How can an antibody grip a surface where greasy helical side chains lie beside exposed carboxylates? Burying the former is favorable, but the latter give up water reluctantly unless offered a polar partner. This is the problem posed by a DUF4911 domain-containing protein from Syntrophales.

Target sequence: MIKKWFKLKRNHIAPVQFIVEGYEGMATVSTIDSHSAIIQICIMPDFVQEIVCVMESLKNKYFLEEIKYY

Starting antibody Fv: VH: QVQLQESGPGLVKPSQTLSLTCTVSGYSSTIMGAWNWIRQHPGKGLEWIGYIQPTGITYYNPSLKSRVTISRDTSKNQFSLKLSSVTAADTAVYYCARLNVLEPYWGQGTLVTVSS VL: DVVMTQSPLSLPVTLGQPASISCRSSQSLLSSNGLIWLEWFQQRPGQSPRLLIYGASYRHSGVPDRFSGSGSGTDFTLKISRVEAEDVGVYYCYQRLQLPRTFGQGTKLEIK

Folding the sequences together gives this model.
């Protein structure tokens, strides 16, 4: 599994989860911190580029910012 | 501009295998989301038949007693449904569908009649 | 299987008046991550179904704001605030938490 982290608006967490998890078998979404609205995307290695394309397509509508999280 | 189109014989005899193909145009269908088959009996509601995930894993409605096979041919942007040992109860409009909420698509549907 | 039960099955409505459709699931549609995996579809006469509502309450892109969804757990409602002629058709609730995926029986909305 490949992990990526995003900051967004709190009210967009659920819509983004429905969208990303709607790509069944490719990725899952976890909320790391609901207050600061940080989510983790766990991606099957074979689908990293496809999920990156999905996240890019959502970036402006949902104000997604990729971050480093440790 | 993505379009899904079901194709196959409109009439199938009892005990034969119903075979349908869904052709996707305007978008690559290879691995983006799960692809579903759904049917609607005359004058009745919708019944989920099954789907194929991007990984190639399939799930079928248990009500069809393993009579179902769903497959894909990524080189042709096609998904197929085979339903074996059909009876008149399998007469329905058959839809292929992508149900991802970002980009949901349904085919136009094709009527398959099972009759002698 | 999760049984989805809609009421009413037939809904005659006067143009411009509100309409409300209920859907009840035999099991909770709330997943462990707090999402509600309930959707509403509309099927106009002679057309394929289309997505109206996902996550019980989120409108799909392009769906008029006169459509709204609500509910939690096992009880869900689709509302149309002011029915228009183009709203005629059959409405289905649908769950995608459990396999097999299941639909409600459908509610036929008609103008009286």
């Amino acid at each position: 599994m490949i992990k990526k982290w995003f900051k967004l608006k709190r009210n967009h967490i659920a819509p983004v989860q429905f969208i990303v998890e709607g790509y069944e078998g490719m990725a899952t979404v976890s909320t790391i911190d609901s207050h600061s609205a940080i989510i983790q995307i766990c991606i099957m290695p074979d689908f990293v580029q496809e999920i990156v394309c999905v996240m890019e397509s959502l970036k402006n509508k949902y104000f997604l910012e990729e971050i480093k999280y440790y | 501009q993505v379009q899904l189109q079901e194709s196959g014989p409109g009439l199938v005899k009892p005990s034969q295998t119903l075979s349908l193909t869904c052709t996707v145009s305007g978008y690559s269908s290879t691995i983006m989301g799960a692809w579903n088959w759904i049917r609607q009996h005359p004058g009745k509601g919708l019944e989920w038949i099954g789907y194929i995930q991007p990984t190639g894993i399939t799930y079928y409605n248990p009500s069809l007693k393993s009579r179902v096979t769903i497959s894909r041919d990524t080189s042709k942007n096609q998904f197929s449904l085979k339903l074996s040992s059909v009876t008149a109860a399998d007469t329905a409009v058959y839809y292929c569908a992508r149900l991802n909420v970002l980009e949901p698509y349904w085919g136009q549907g094709t009527l398959v009649t099972v009759s002698s | 299987d999760v049984v989805m039960t809609q009421s009413p099955l037939s809904l005659p409505v006067t143009l411009g008046q509100p309409a409300s459709i209920s859907c009840r699931s035999s099991q909770s549609l709330l997943s462990s991550n707090g999402l509600i995996w309930l959707e509403w579809f509309q099927q106009r006469p002679g057309q394929s179904p289309r997505l109206l509502i996902y996550g019980a309450s989120y409108r799909h892109s392009g769906v008029p704001d006169r459509f709204s969804g609500s509910g939690s757990g096992t009880d869900f409602t689709l509302k149309i605030s002011r029915v228009e002629a183009e709203d005629v058709g059959v409405y289905y609730c649908y769950q995608r938490l459990q396999l097999p995926r299941t639909f409600g029986q459908g509610t036929k909305l008609e103008i009286k």

All structures are predicted, and each effect comes from comparing computed interfaces rather than from measurement. H: and L: mark the antibody's heavy and light chains, each numbered sequentially; unprefixed residues belong to the target. Each candidate is made from, and compared with, the reference: the best design so far.

## Candidate 1

Q: H:Pro54 rests on Met26 and Phe47, and H:Leu102 on Ile19 and Leu58. What do H:P54I and H:L102V do?

A: The modelled interaction gets weaker. Isoleucine keeps only Met26, and the shorter valine only Ile19. Lost hydrophobic contact at either position could be responsible.

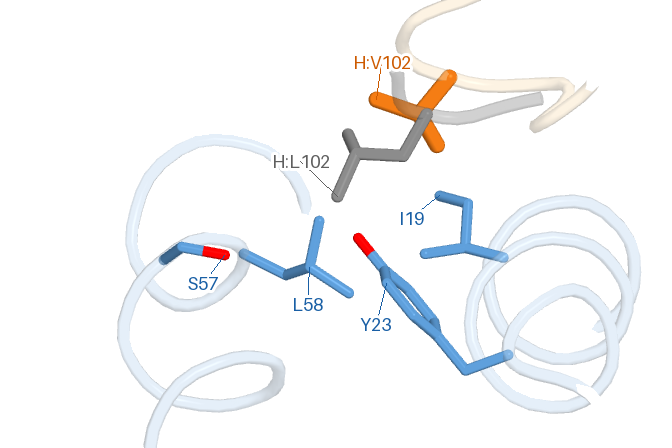
H:L102V near Ile19 and Leu58, with the old side chain gray, the new one orange and target residues blue. Each close-up shows one of several predicted models, with close polar atoms joined by dashes; the text goes by what most predictions agree on, which may be fewer bonds.

## Candidate 2

Q: L:Asn33 grazes Gln17, Glu21 and Val29, while L:Gly55 skims Phe18. How do L:N33K and L:G55S fare?

A: They are predicted to be beneficial and enter the reference. Lysine forms a salt bridge with Glu21 and a hydrogen bond to the Val29 backbone; serine meets Phe18. Lysine's reach and charge plausibly help, though neither replacement is tested alone.

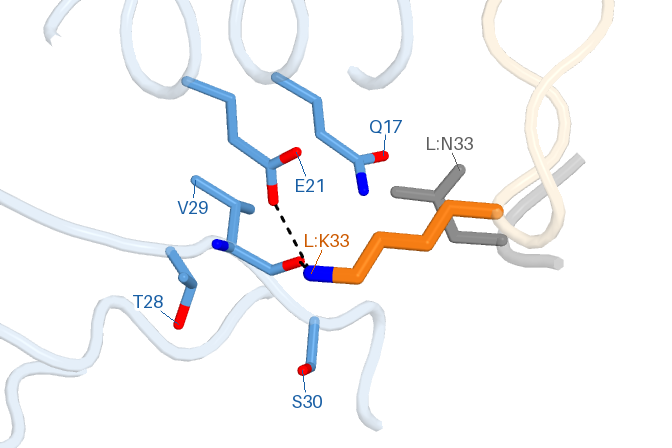
L:N33K near Gln17, Glu21 and Val29.

## Candidate 3

Q: H:Ser29 has no steady contact, and L:Leu35 lies against Ala14 and Gln17. What follows from H:S29G with L:L35D?

A: The modelled interaction gets much weaker. Glycine stays unengaged, while aspartate hydrogen-bonds to Gln17 but leaves Ala14. A carboxylate probably suits this partly nonpolar, Glu21-flanked patch poorly.

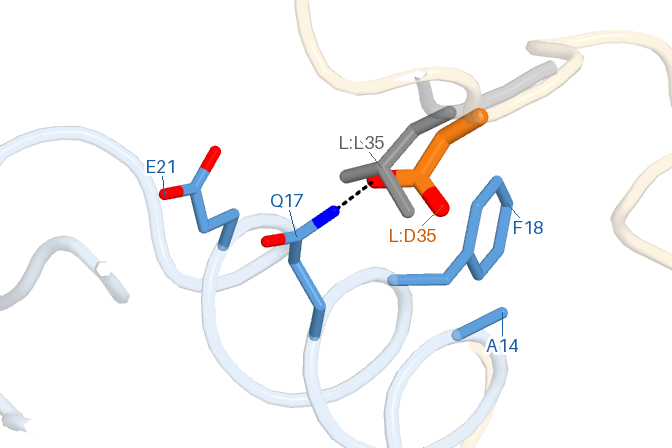
L:L35D near Ala14, Gln17, Phe18 and Glu21.

## Candidate 4

Q: L:Ile36 brushes Phe18, and L:Arg101 forms a salt bridge with Glu24. What about L:I36T plus L:R101E?

A: The pair is predicted to be deleterious. Threonine remains peripheral, but glutamate puts negative charge beside Glu24, likely turning attraction into repulsion.

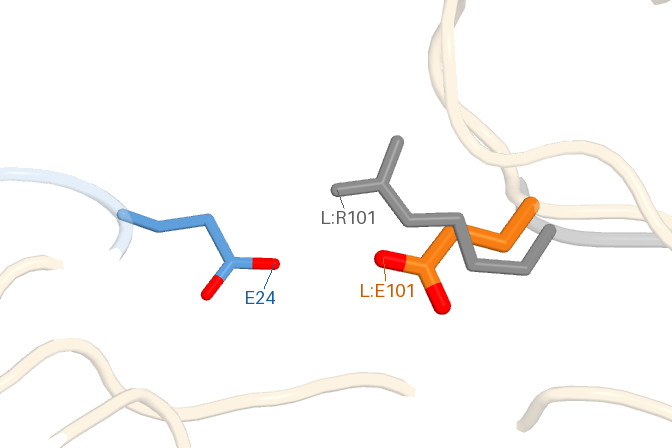
L:R101E beside Glu24.

## Candidate 5

Q: Neither H:Ile31 nor H:Ala34 touches the target steadily. Do H:I31S and H:A34S matter?

A: The modelled interaction gets stronger, and both are kept. H:Ser31 makes no steady contact, but H:Ser34 hydrogen-bonds to Glu24 as H:Tyr51 stops doing so. The small hydroxyl may be a better-placed partner, and L:Trp37 also gains contact with Gly22.

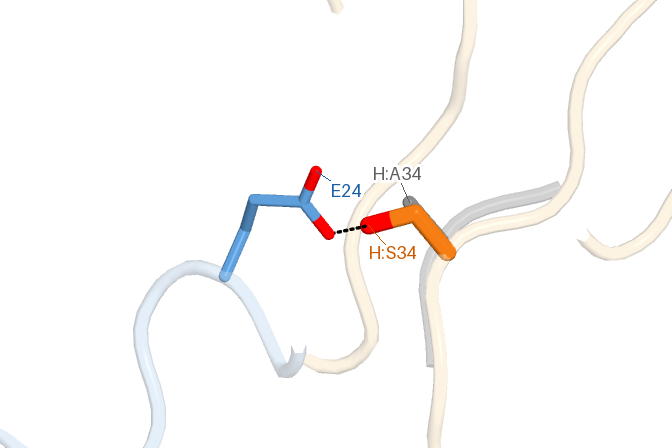
H:A34S beside Glu24.

## Candidate 6

Q: H:Leu102 contacts Ile19 and Leu58, and L:Tyr58 sits on Pro15. What happens with H:L102M and L:Y58M?

A: The predicted effect is strongly deleterious. No reliable complex emerges, so new contacts cannot be read. Flexible methionines may fit less snugly than the side chains they replace.

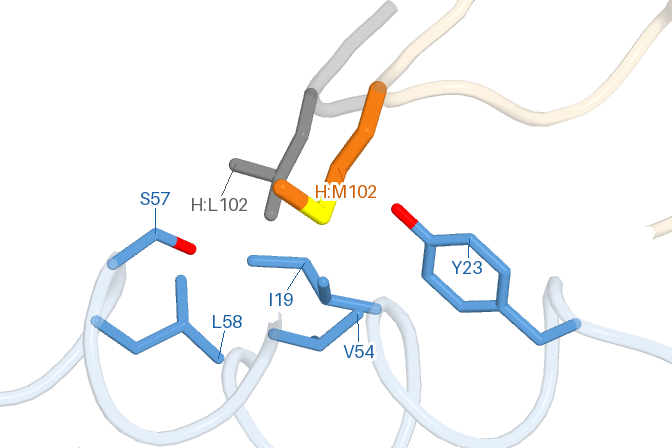
H:L102M near Ile19, Val54 and Leu58.

## Candidate 7

Q: H:Glu103 touches and hydrogen-bonds to Tyr23; L:Arg96 pairs with Glu24 and bonds to the Gly22 backbone. What do H:E103F and L:R96L do?

A: They are predicted to be neutral, so the reference stands. Phenylalanine finds Ser57, leucine finds Phe18, and H:Tyr51 regains its Glu24 bond. These gains may offset the lost polar contacts.

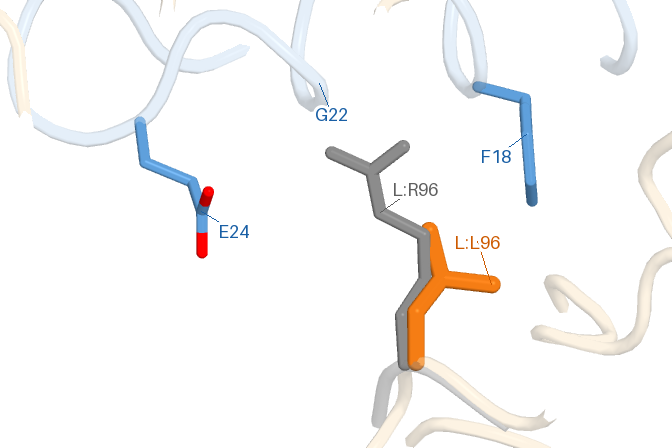
L:R96L near Phe18, Gly22 and Glu24.

## Candidate 8

Q: H:Pro54 covers Met26 and Phe47, while L:Arg96 holds Glu24 and the Gly22 backbone. How does H:P54V with L:R96E compare?

A: The modelled interaction gets weaker. Valine keeps proline's partners, but glutamate finds none, and H:Glu103 leaves Tyr23. Unlike leucine, an acid at L:96 probably offers nothing in return for the lost salt bridge.

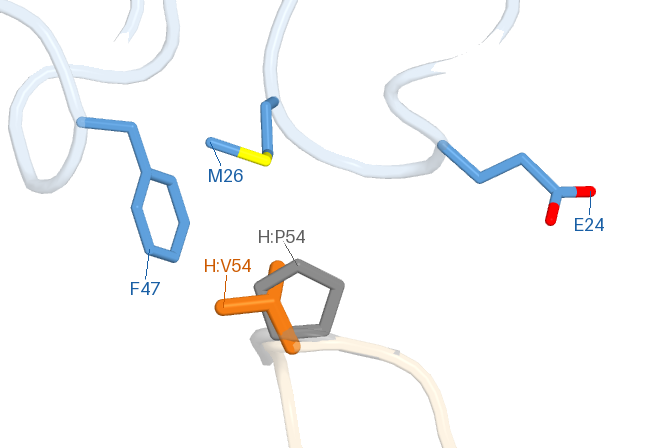
H:P54V near Met26 and Phe47.

## Candidate 9

Q: With H:Leu102 on Ile19 and Leu58, and L:Tyr58 on Pro15, what comes of H:L102F and L:Y58M?

A: This combination is predicted to be strongly deleterious, and the complex cannot be placed with confidence. Sharing L:Y58M with candidate 6 casts suspicion on the lost ring, although H:102 changes both times.

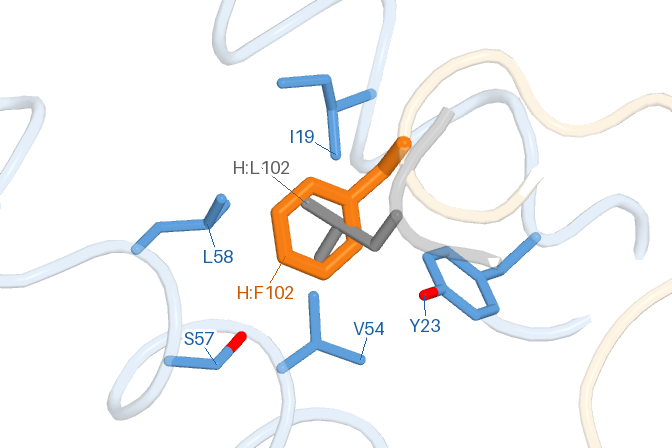
H:L102F near Ile19, Val54 and Leu58.

## Candidate 10

Q: H:Pro54 meets Met26 and Phe47; H:Asn100 touches Tyr23 and bonds to the Gly22 backbone. What do H:P54Y and H:N100D bring?

A: The modelled interaction gets much weaker. Tyrosine keeps proline's partners and adds a Glu50 hydrogen bond. Aspartate stays against Tyr23 but loses Gly22, presumably because it cannot donate to a backbone carbonyl. H:Ser34 also releases Glu24.

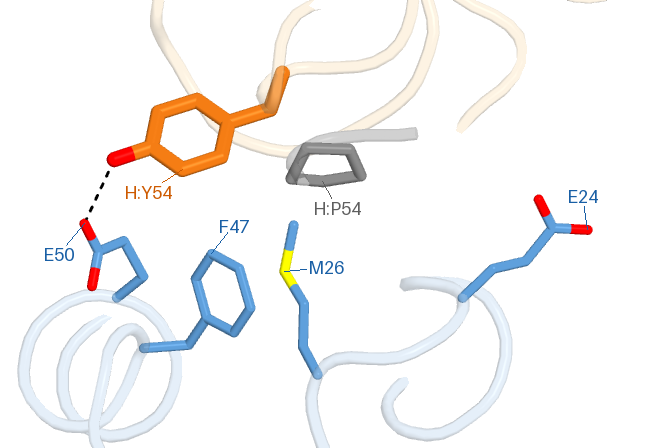
H:P54Y near Met26, Phe47 and Glu50.

## Candidate 11

Q: H:Trp35 has no steady target contact, and L:Ser55 touches Phe18. What results from H:W35V and the reversion L:S55G?

A: Together they are predicted to be beneficial, and both carry forward. Valine makes no steady contact, and glycine only skims Phe18. Elsewhere, H:Ser31 gains a backbone hydrogen bond to Tyr23 and contact with Glu50, while H:Glu103 leaves Tyr23. The effect may be indirect, through a resettled CDR-H1 loop.

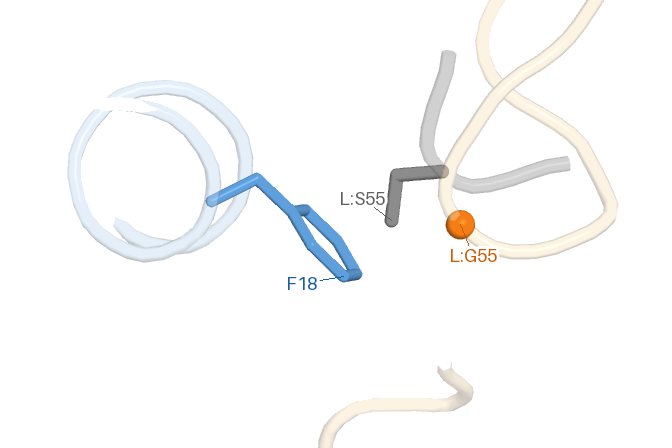
L:S55G beside Phe18.

## Candidate 12

Q: H:Pro54 lies on Met26 and Phe47, and L:Trp37 spans Phe18 and Glu21. How do H:P54V and L:W37P fare?

A: The prediction is strongly deleterious, with no dependable binding orientation. Valine allowed one in candidate 8, so L:W37P is the likelier cause: it removes a broad ring and constrains the backbone.

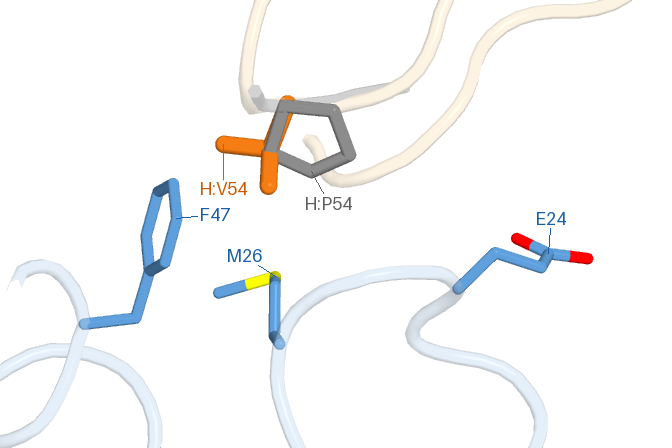
H:P54V near Met26 and Phe47, with the variant laid onto the earlier design's pose.

## Candidate 13

Q: L:Tyr54, in the framework, contacts Phe18, which L:Gly55 just brushes. What do L:Y54F and L:G55A do?

A: The modelled interaction gets weaker. Both new residues touch Phe18, and phenylalanine adds Pro15 and Ile19. However, H:Ser31 and H:Arg98 lose their Tyr23 hydrogen bonds while H:Thr30 gains one, suggesting that the added packing shifts the fit unfavorably.

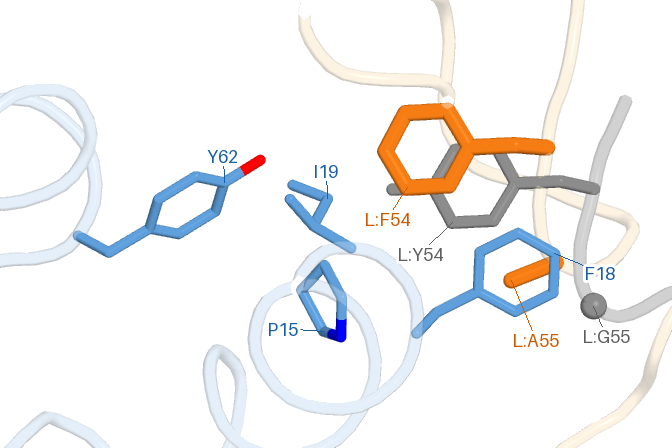
L:Y54F and L:G55A near Pro15, Phe18, Ile19 and Tyr62.

## Candidate 14

Q: H:Gly33 grazes Tyr23, and L:Ile36 grazes Phe18. What is expected of H:G33A with L:I36T?

A: These replacements are predicted to be deleterious. Threonine stays marginal; alanine presses on Tyr23, which loses its bonds to H:Ser31 and H:Arg98. The methyl may crowd it, though L:I36T also appears in the weaker candidate 4.

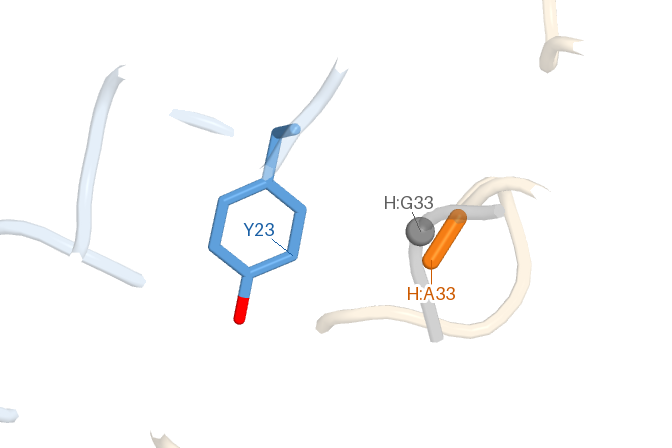
H:G33A beside Tyr23.

## Candidate 15

Q: H:Leu102 touches Ile19 and Leu58; L:Tyr58 now covers Ala14, Pro15 and Phe18. What about H:L102F with L:Y58F?

A: The modelled interaction is essentially unchanged, and neither is adopted. Both phenylalanines preserve the old contacts, with H:Phe102 adding Ser57. The ring at L:58 thus seems to matter more than its hydroxyl, and methionine there becomes the likelier problem in candidate 9.

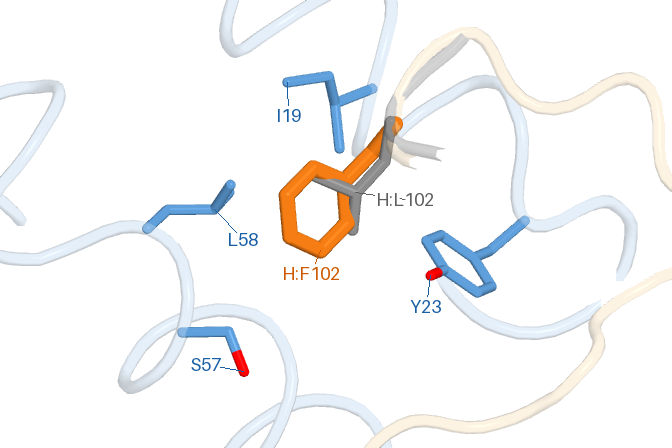
H:L102F near Ile19, Ser57 and Leu58.

## Candidate 16

Q: H:Ser31 touches Glu50 and Tyr23, bonding to the latter through its backbone; H:Val101 rests on Phe18 and Ile19. What follows from H:S31M and H:V101K?

A: The modelled interaction gets much weaker. Methionine trades Tyr23 for Met26, and lysine keeps valine's partners, probably bringing an unpaired charge onto a greasy patch. H:Asn100 loses its bonds to the Ile19 and Gly22 backbone, and H:Arg98 its bond to Tyr23.

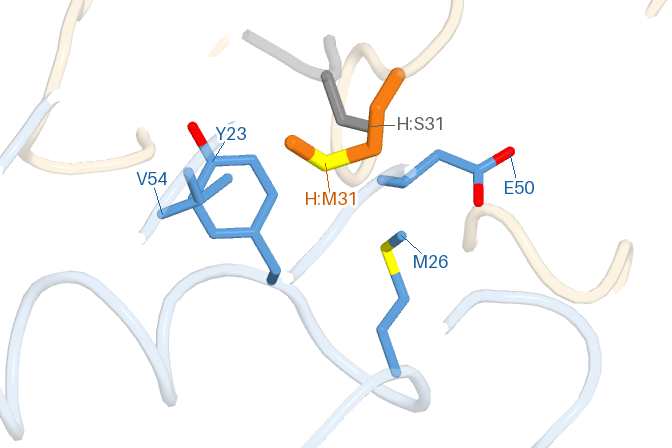
H:S31M near Tyr23, Met26 and Glu50.

## What this target wants

Candidate 11 is the best overall, with a confidently modelled interface and a much stronger predicted interaction than the start. It carries H:I31S, H:A34S, H:W35V and L:N33K.

Final sequence: VH: QVQLQESGPGLVKPSQTLSLTCTVSGYSSTSMGSVNWIRQHPGKGLEWIGYIQPTGITYYNPSLKSRVTISRDTSKNQFSLKLSSVTAADTAVYYCARLNVLEPYWGQGTLVTVSS VL: DVVMTQSPLSLPVTLGQPASISCRSSQSLLSSKGLIWLEWFQQRPGQSPRLLIYGASYRHSGVPDRFSGSGSGTDFTLKISRVEAEDVGVYYCYQRLQLPRTFGQGTKLEIK

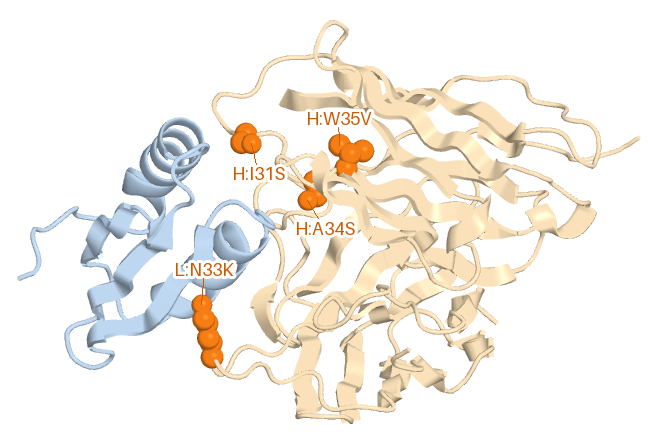
The final complex, target pale blue and binder pale orange, with side chains that differ from the start as orange spheres.

Because replacements come in pairs, individual roles remain inferences. Over the helical patch from Ala14 to Ile19 and neighboring Leu58, the predictions favor nonpolar cover: rings at L:37 and L:58, L:Tyr54, L:Leu35, H:Val101, and leucine or phenylalanine at H:102. H:Pro54 suits Met26 and Phe47.

For the acids, they favor L:Lys33 at Glu21, and L:Arg101 with H:Ser34 at Glu24; L:Arg96 contributes but appears exchangeable for leucine alongside H:E103F. Around Gly22 and Tyr23, they favor hydrogen bonding from H:Asn100, H:Arg98 and the H:Ser31 backbone, with glycine at H:33 leaving room.

They disfavor acids near Glu21 or Glu24, charges on the hydrophobic patch, loss of the rings at L:37 or L:58, and extra packing that costs the hydrogen bonds around Tyr23.